Designing a minibinder against a bacterial DinB-like protein

A tryptophan on a loop marks one edge of our site on the target, a bacterial DinB-like domain-containing protein. Beside it run helices that mix hydrophobic and charged side chains.

Target sequence: MLETCRTLGEELVNARLEVEGSNSPYAVVVHCVGVMDFWAGHKVAGRPNHRDRDAEFRAVGTLADLEAQVAAGRQRFVEALTGAEWAAPCVGQDRPETHALPVGRTQGGALVHVLEELCQHRGQVEVTADVLRAGAARDEGRR

Our first lead is a 76-residue minibinder: SELEKIERKLRVKLYEKDGATVVEFGQYKVELLPDGRSRITMKLSDDDKGKTETFDRSSITETFEILLAVIFDVPF

Structure prediction before any mutation:
């Protein structure tokens, strides 16, 4: 995920495709950290959570800021797993948008959901980056 | 084809096999046991007959620490 962002460079990592609802590679990675904080930090470990999902998708910044956010988010995630038990119920409350999701019933289910989300977004970032690079190459060829 | 390449990048498979939860994405296959043990298999080449490398882990924390490092492309 971050190697794709590094190769895009500071400008393209914050770029969006010309399609409604497209999210920049930067914003998608910030969203992944939010997923980790909610499902592991809050659902598994019971930490307070003030996640603003819409703000994640509006995030813009430098590669250095992105790498720092990922490093801090990974540290919080690992700390949240102290004492985790696969079959134990989650302790954090659901949000309205996650209430019906069965993945939040057990701590193992919540952690598998983090893995599923992050793997899907990893693929999203790679495809988005491929399209952004192709667009940049065509623009240069026109010059 | 370009559509097949795009599908492979987006494809995440989640299923159960032999008491394990299996997640497949990109060049990786992850087998997760209820006690937190795991096996991570990585393809070392682009062909289907390529070499693989397998890593076994013994705890939930260790397993996810490595998986996040792999997903984010950071040292572990």
């Amino acid at each position: 995920m971050l190697e794709t962002c590094r190769t895009l460079g500071e400008e393209l990592v914050n770029a969006r495709l010309e399609v409604e609802g497209s999210n920049s590679p930067y914003a998608v990675v910030v969203h992944c950290v939010g997923v980790m904080d909610f499902w592991a930090g809050h659902k598994v470990a019971g930490r307070p959570n003030h996640r603003d999902r819409d703000a994640e998708f509006r995030a813009v910044g430098t590669l250095a800021d992105l790498e720092a956010q990922v490093a801090a988010g990974r540290q919080r995630f690992v700390e949240a797993l102290t004492g985790a038990e696969w079959a134990a119920p989650c302790v954090g409350q659901d949000r309205p948008e996650t209430h019906a999701l069965p993945v939040g019933r057990t701590q193992g289910g919540a952690l598998v959901h983090v893995l599923e989300e992050l793997c899907q977004h990893r693929g999203q970032v790679e495809v988005t980056a491929d399209v952004l690079r192709a667009g940049a190459a065509r623009d240069e060829g026109r010059r | 084809s370009e559509l097949e390449k795009i599908e492979r990048k987006l494809r995440v498979k989640l299923y159960e096999k032999d008491g394990a939860t299996v997640v497949e994405f990109g060049q990786y296959k992850v087998e997760l046991l209820p006690d937190g043990r795991s096996r991570i298999t990585m393809k070392l080449s682009d062909d289907d007959k390529g070499k693989t490398e397998t890593f076994d882990r013994s705890s939930i924390t260790e397993t996810f620490e490595i998986l996040l490092a792999v997903i984010f492309d950071v040292p572990f």

Nothing here is measured in a laboratory: structures and outcomes alike are computed.

1. Does changing Leu14 to Met and Leu68 to Phe make this a better binder? Prediction: no, it is about the same. Met14 keeps target Val112 and adds Glu116, while Phe68 keeps target Arg74 and Phe77 and adds Met36 and Val70. Nearby, however, binder Ile71 loses target Cys119 and binder Phe72 loses target Arg74. The gains and losses may cancel, and we keep the starting design.

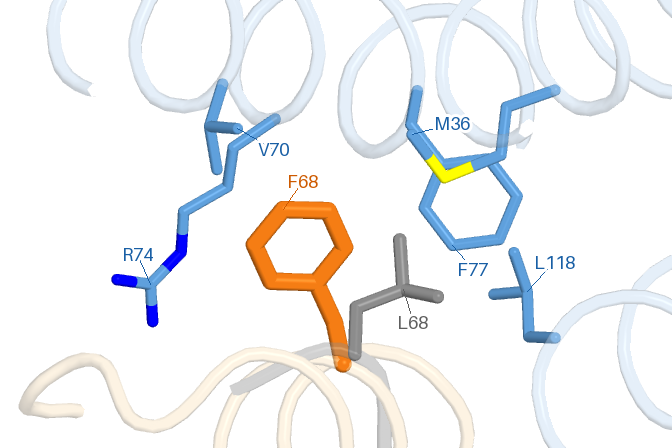
Leu68 to Phe, with the old side chain in gray, the new in orange, and target Met36, Val70, Arg74, Phe77 and Leu118 in blue. Dashes in these pictures mark polar contacts in a single prediction; the text counts only contacts that most of the models share.

2. What does Phe72 to Leu do to target engagement? Prediction: probably weaker engagement. The phenylalanine ring, on the binder's second helix, nestles among target Met1, Cys32, Met36, Val70, Arg74 and Leu118. Leucine retains the backbone hydrogen bond to target Leu2 but packs against only Met36 and Val70. It seems too small for this largely hydrophobic pocket, so Phe72 stays.

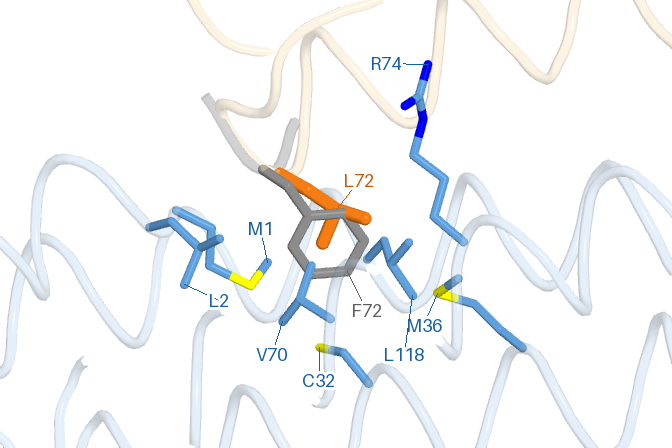
Phe72 to Leu, among target Met1, Leu2, Cys32, Met36, Val70, Arg74 and Leu118.

3. Does the Leu67 to Val candidate show higher predicted affinity than the current lead? Prediction: no, comparable. Either side chain reaches target Leu115 from the second helix. This contact appears to tolerate a shorter hydrophobic residue, but we gain nothing and keep leucine.

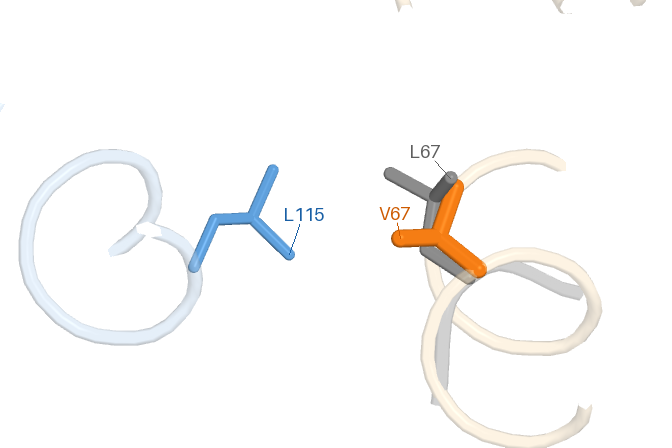
Leu67 to Val, beside target Leu115.

4. Does Ala69 to Pro improve the binder? Prediction: yes, it does. Alanine, late in the second helix, only grazes target Arg74, whereas proline rests against it. That arginine also gains a hydrogen bond to the backbone of binder Pro75, though it loses contact with binder Phe72. Proline often disrupts helices, but here its ring may help position the binder's tail. This candidate becomes the current lead.

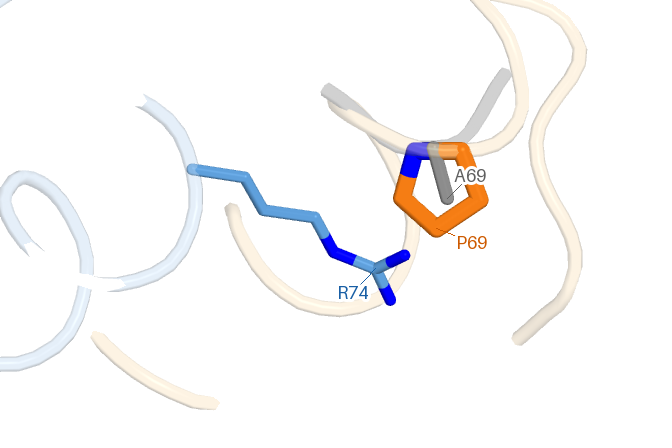
Ala69 to Pro, beside target Arg74.

5. What follows for engagement if we change Thr21 to Leu and Ile60 to Glu? Prediction: probably far weaker engagement. In the current lead, Thr21 on the second strand meets target Val112, and Ile60 on the second helix lies against target Leu81, Ala84, Glu85 and Trp86. The candidate cannot be placed reliably on the target. A negative charge near target Glu85 is a plausible culprit, but either mutation could be responsible, and both are dropped.

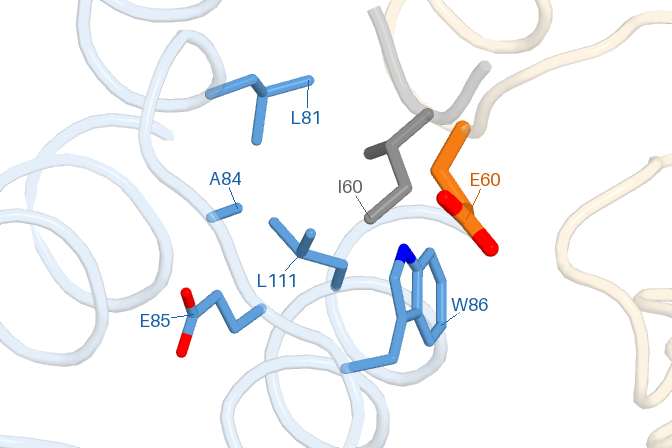
Ile60 to Glu, with target Leu81, Ala84, Glu85, Trp86 and Leu111.

6. Should we expect enhanced affinity from Lys13 to Asp together with Thr61 to Val? Prediction: yes, enhanced. Binder position 13, on the first strand, makes no lasting target contact in either form. On the second helix, Thr61 merely brushes target Val78, Leu81 and Thr82, while Val61 settles against Leu81. Trading a hydroxyl for a methyl plausibly suits that hydrophobic neighbor, although we cannot divide the credit. Both mutations join Pro69 in the current lead.

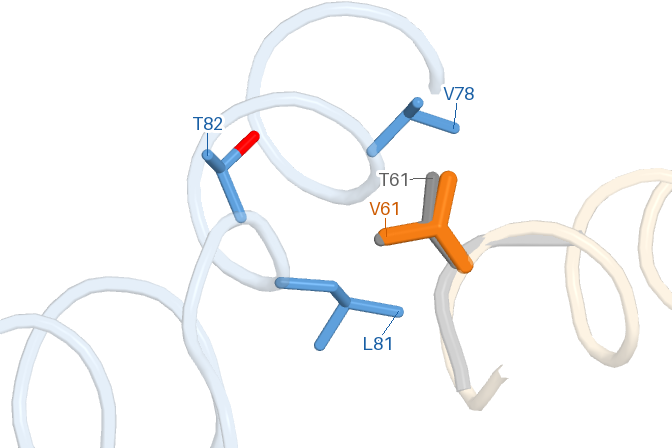
Thr61 to Val, near target Val78, Leu81 and Thr82.

7. Is the binder better with Pro34 to Val? Prediction: no, it is much the same. Valine in this binder loop leans on target Trp86, which proline only skims. A closer contact evidently need not be a useful one, and Pro34 stays.

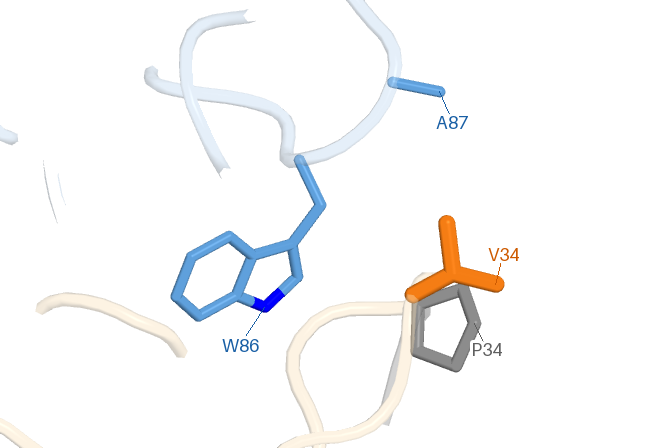
Pro34 to Val, near target Trp86 and Ala87.

8. How does engagement respond to Ser38 to Asn? Prediction: it probably becomes far weaker. Neither residue, on the binder's fourth strand, holds a contact with the target. Binder Ile60 loses target Glu85, but the contacts do not explain so large an effect. We keep serine.

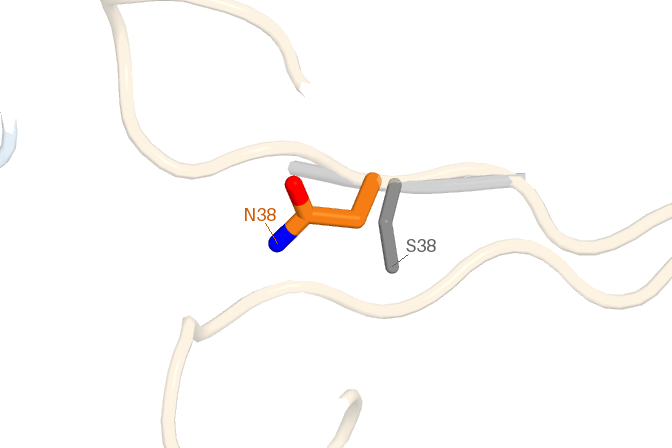
Ser38 to Asn, with no target residue close enough to be drawn.

9. Does pairing Lys9 to Arg with Ile60 to Arg raise the modelled affinity? Prediction: no, it is greatly diminished. On the first helix, Arg9 preserves lysine's salt bridge to target Asp130 and its contact with Val127, but loses Glu126. Arg60 keeps target Trp86 while giving up Ala84 and Glu85. A long, charged side chain may fit this target loop poorly, though the pairing leaves the cause open. Neither mutation is kept.

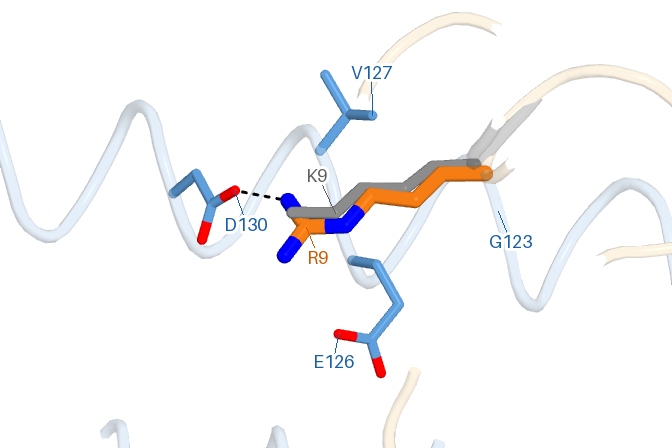
Lys9 to Arg, with target Gly123, Glu126, Val127 and Asp130.

10. Do Leu32 to Ser and Glu65 to Gln give us a better binder? Prediction: no, a far worse one. Ser32, on the third strand, still touches target Trp86, and Gln65, on the second helix, sits more firmly against target Val78 than glutamate does. Yet binder Lys9, Val23 and Leu68 lose target Val127, Leu115 and Arg74, respectively. Small, polar serine may cover the tryptophan poorly, but its effect is not isolated. We discard both.

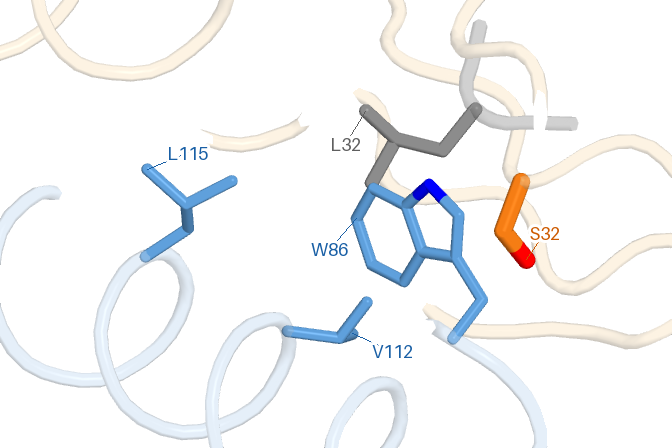
Leu32 to Ser, with target Trp86, Val112 and Leu115.

11. What is the consequence of Ser58 to Pro for engagement? Prediction: probably no change. This position lies in the loop before the binder's second helix, and neither residue has a stable partner on the target. The loop seems to tolerate stiffening without profiting from it, so the current lead stands.

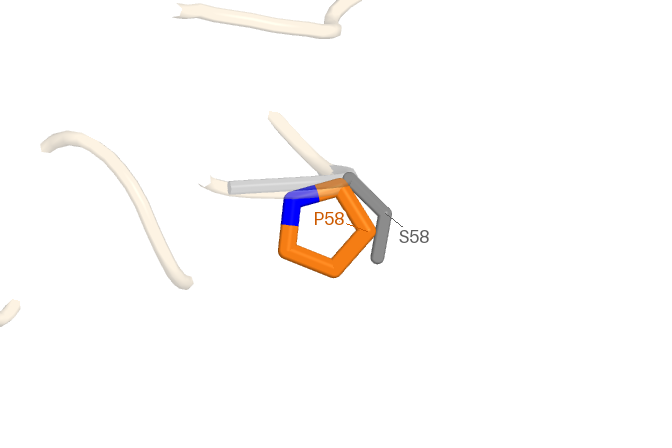
Ser58 to Pro, with no target residue near enough to appear.

12. Does Gly26 to Gln enhance predicted affinity over the current lead? Prediction: yes, enhanced. Glycine in this binder loop has no steady hold on the target. Glutamine lies along target Arg122 and hydrogen bonds to both Arg122 and Glu126. Its amide can accept a bond from arginine and donate one to glutamate, which likely explains the gain. We carry Gln26 forward.

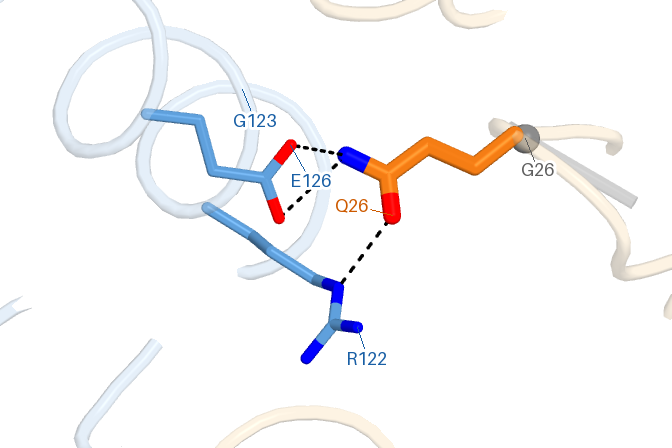
Gly26 to Gln, beside target Arg122, Gly123 and Glu126.

13. Does Val23 to Asn make a better binder? Prediction: no, a far worse one. Valine on the second strand presses against target Leu115, whereas with asparagine no dependable arrangement of the complex emerges. Valine suits both a strand and a hydrophobic neighbor, while an amide here probably sheds water without finding new hydrogen bonds. Val23 stays.

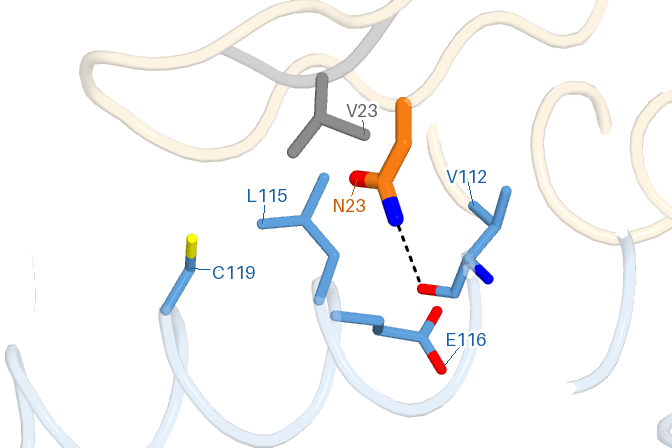
Val23 to Asn, with target Val112, Leu115, Glu116 and Cys119.

14. What happens to engagement with Gln26 to Tyr? Prediction: it is probably far weaker. Tyrosine loses the hydrogen bonds to target Arg122 and Glu126 and makes only glancing contact with the arginine. The backbone hydrogen bond from binder Leu33 to target Trp86 also disappears. The rigid ring apparently cannot stand in for glutamine's amide, so we retain Gln26.

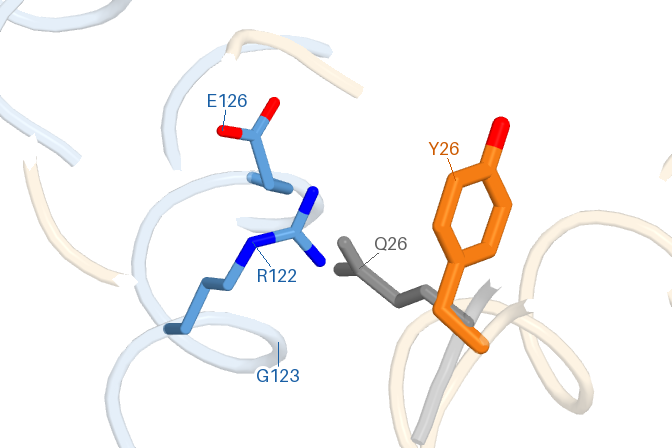
Gln26 to Tyr, beside target Arg122, Gly123 and Glu126.

15. Is the Val74 to Gly candidate expected to bind more tightly? Prediction: no, less tightly. Valine in the binder's tail only brushes target Leu2, Arg6, Glu67 and Arg74, and glycine only brushes target Arg122. But next door, binder Asp73 loses its hydrogen bonds to the backbone of target Met1 and Glu3. Glycine's flexibility may unsettle the tail, and we keep valine.

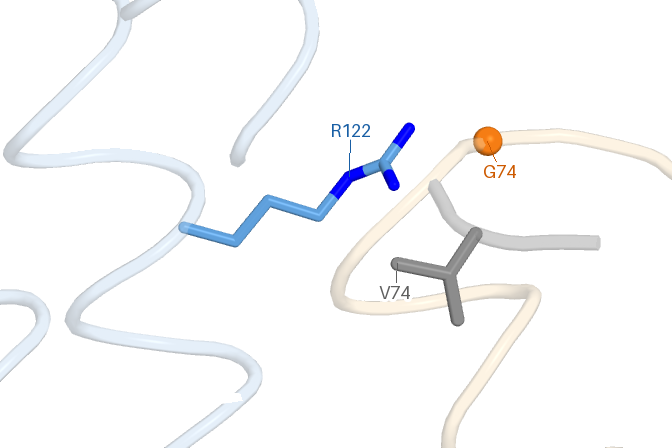
Val74 to Gly near target Arg122, with the old binder laid onto the new pose.

16. Is the binder improved by Gln26 to Gly plus Pro75 to Asp? Prediction: no, it is worse. Glycine gives up the hydrogen bonds to target Arg122 and Glu126, and Asp75 in the tail loses proline's backbone hydrogen bond to target Arg74. Undoing the gain of candidate 12 could be explanation enough, so aspartate's own effect remains unknown. The current lead is unchanged.

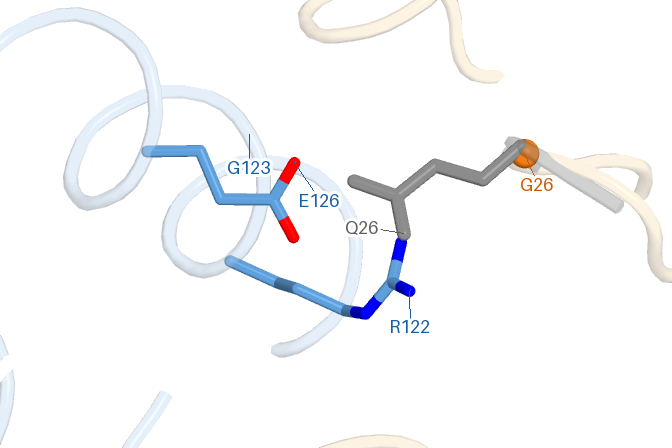
Gln26 to Gly, beside target Arg122, Gly123 and Glu126.

17. How does Gly36 to Tyr affect engagement? Prediction: it probably weakens greatly. Glycine, on the fourth strand, hardly reaches target Trp86, while tyrosine lies against both Glu85 and Trp86. Meanwhile, binder Leu33 loses its backbone hydrogen bond to that tryptophan, and binder Ile60 loses that glutamate. The bulky ring may displace better contacts than it makes, so Gly36 stays.

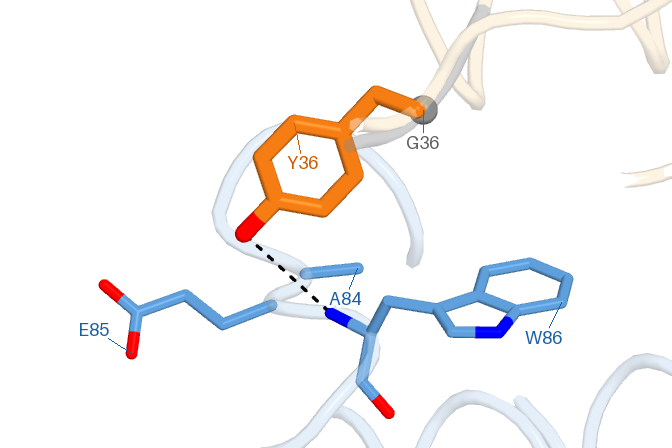
Gly36 to Tyr, beside target Ala84, Glu85 and Trp86.

18. Does Phe76 to Tyr increase the computed affinity? Prediction: no, it is comparable. At the binder's very end, either ring just grazes target Arg74. The added hydroxyl finds no steady partner on the target, and we keep phenylalanine.

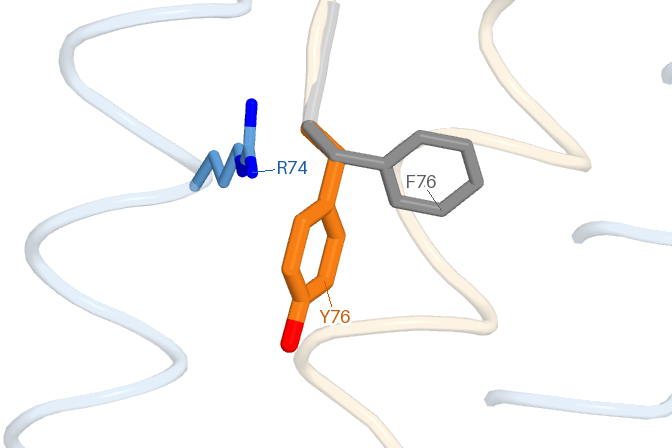
Phe76 to Tyr, near target Arg74.

19. Does Leu14 to Met, on its own, make a better binder? Prediction: no, it is about the same. As in candidate 1, methionine on the first strand keeps leucine's contact with target Val112 and extends to Glu116. Either hydrophobic side chain seems adequate, and Leu14 stays.

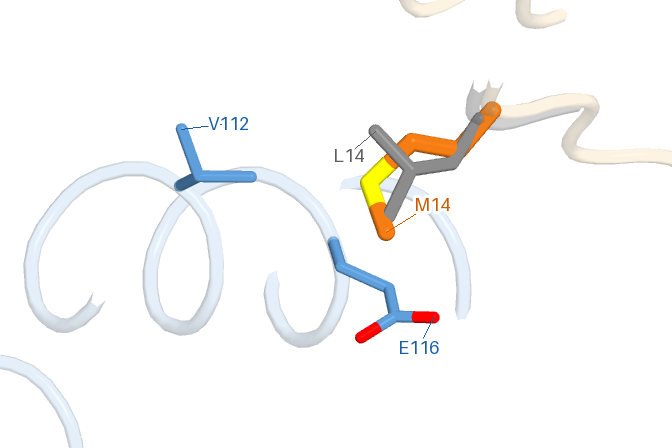
Leu14 to Met, beside target Val112 and Glu116.

The best design overall is candidate 12, which carries Lys13 to Asp, Gly26 to Gln, Thr61 to Val and Ala69 to Pro. It is predicted to be far better than the start, and its interface is modelled with confidence.

Final sequence: SELEKIERKLRVDLYEKDGATVVEFQQYKVELLPDGRSRITMKLSDDDKGKTETFDRSSIVETFEILLPVIFDVPF

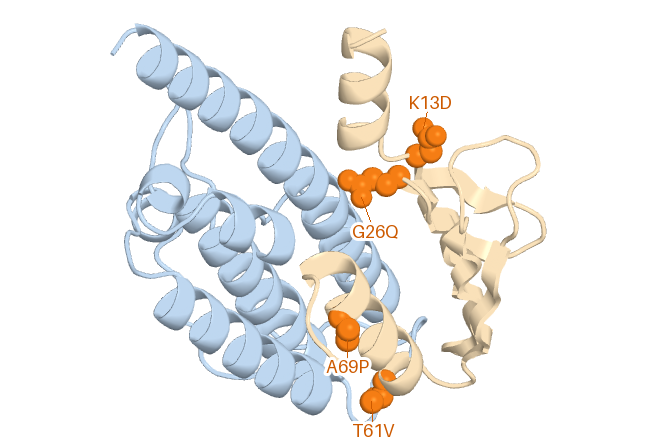
The whole final complex, with the target in pale blue, the binder in pale orange and the side chains that differ from the start as orange spheres.

So what does this target want from a binder? The predictions favor a broad hydrophobic face. A large aromatic ring at binder position 72 fills the pocket around target Cys32, Met36 and Leu118, and a nonpolar residue at binder position 23 meets target Leu115. Binder Phe64 and Leu68 cover target Phe77, while binder Leu32, Ile60 and Val61 cover the stretch from target Leu81 to Trp86, although the case for those last three rests on paired mutations.

Around that face, the predictions favor well-placed polar groups and a restrained tail: glutamine at binder position 26 to bridge target Arg122 and Glu126, binder Asp73 bonded to the target's first residues, and proline at binder position 69 against target Arg74.

On the binder, they argue against shrinking Phe72, putting asparagine at 23 or 38, placing tyrosine at 26 or 36, or using glycine at 74, and more tentatively against charge at 60 or serine at 32. Extra contact alone, as at positions 14 and 34, brings no predicted gain.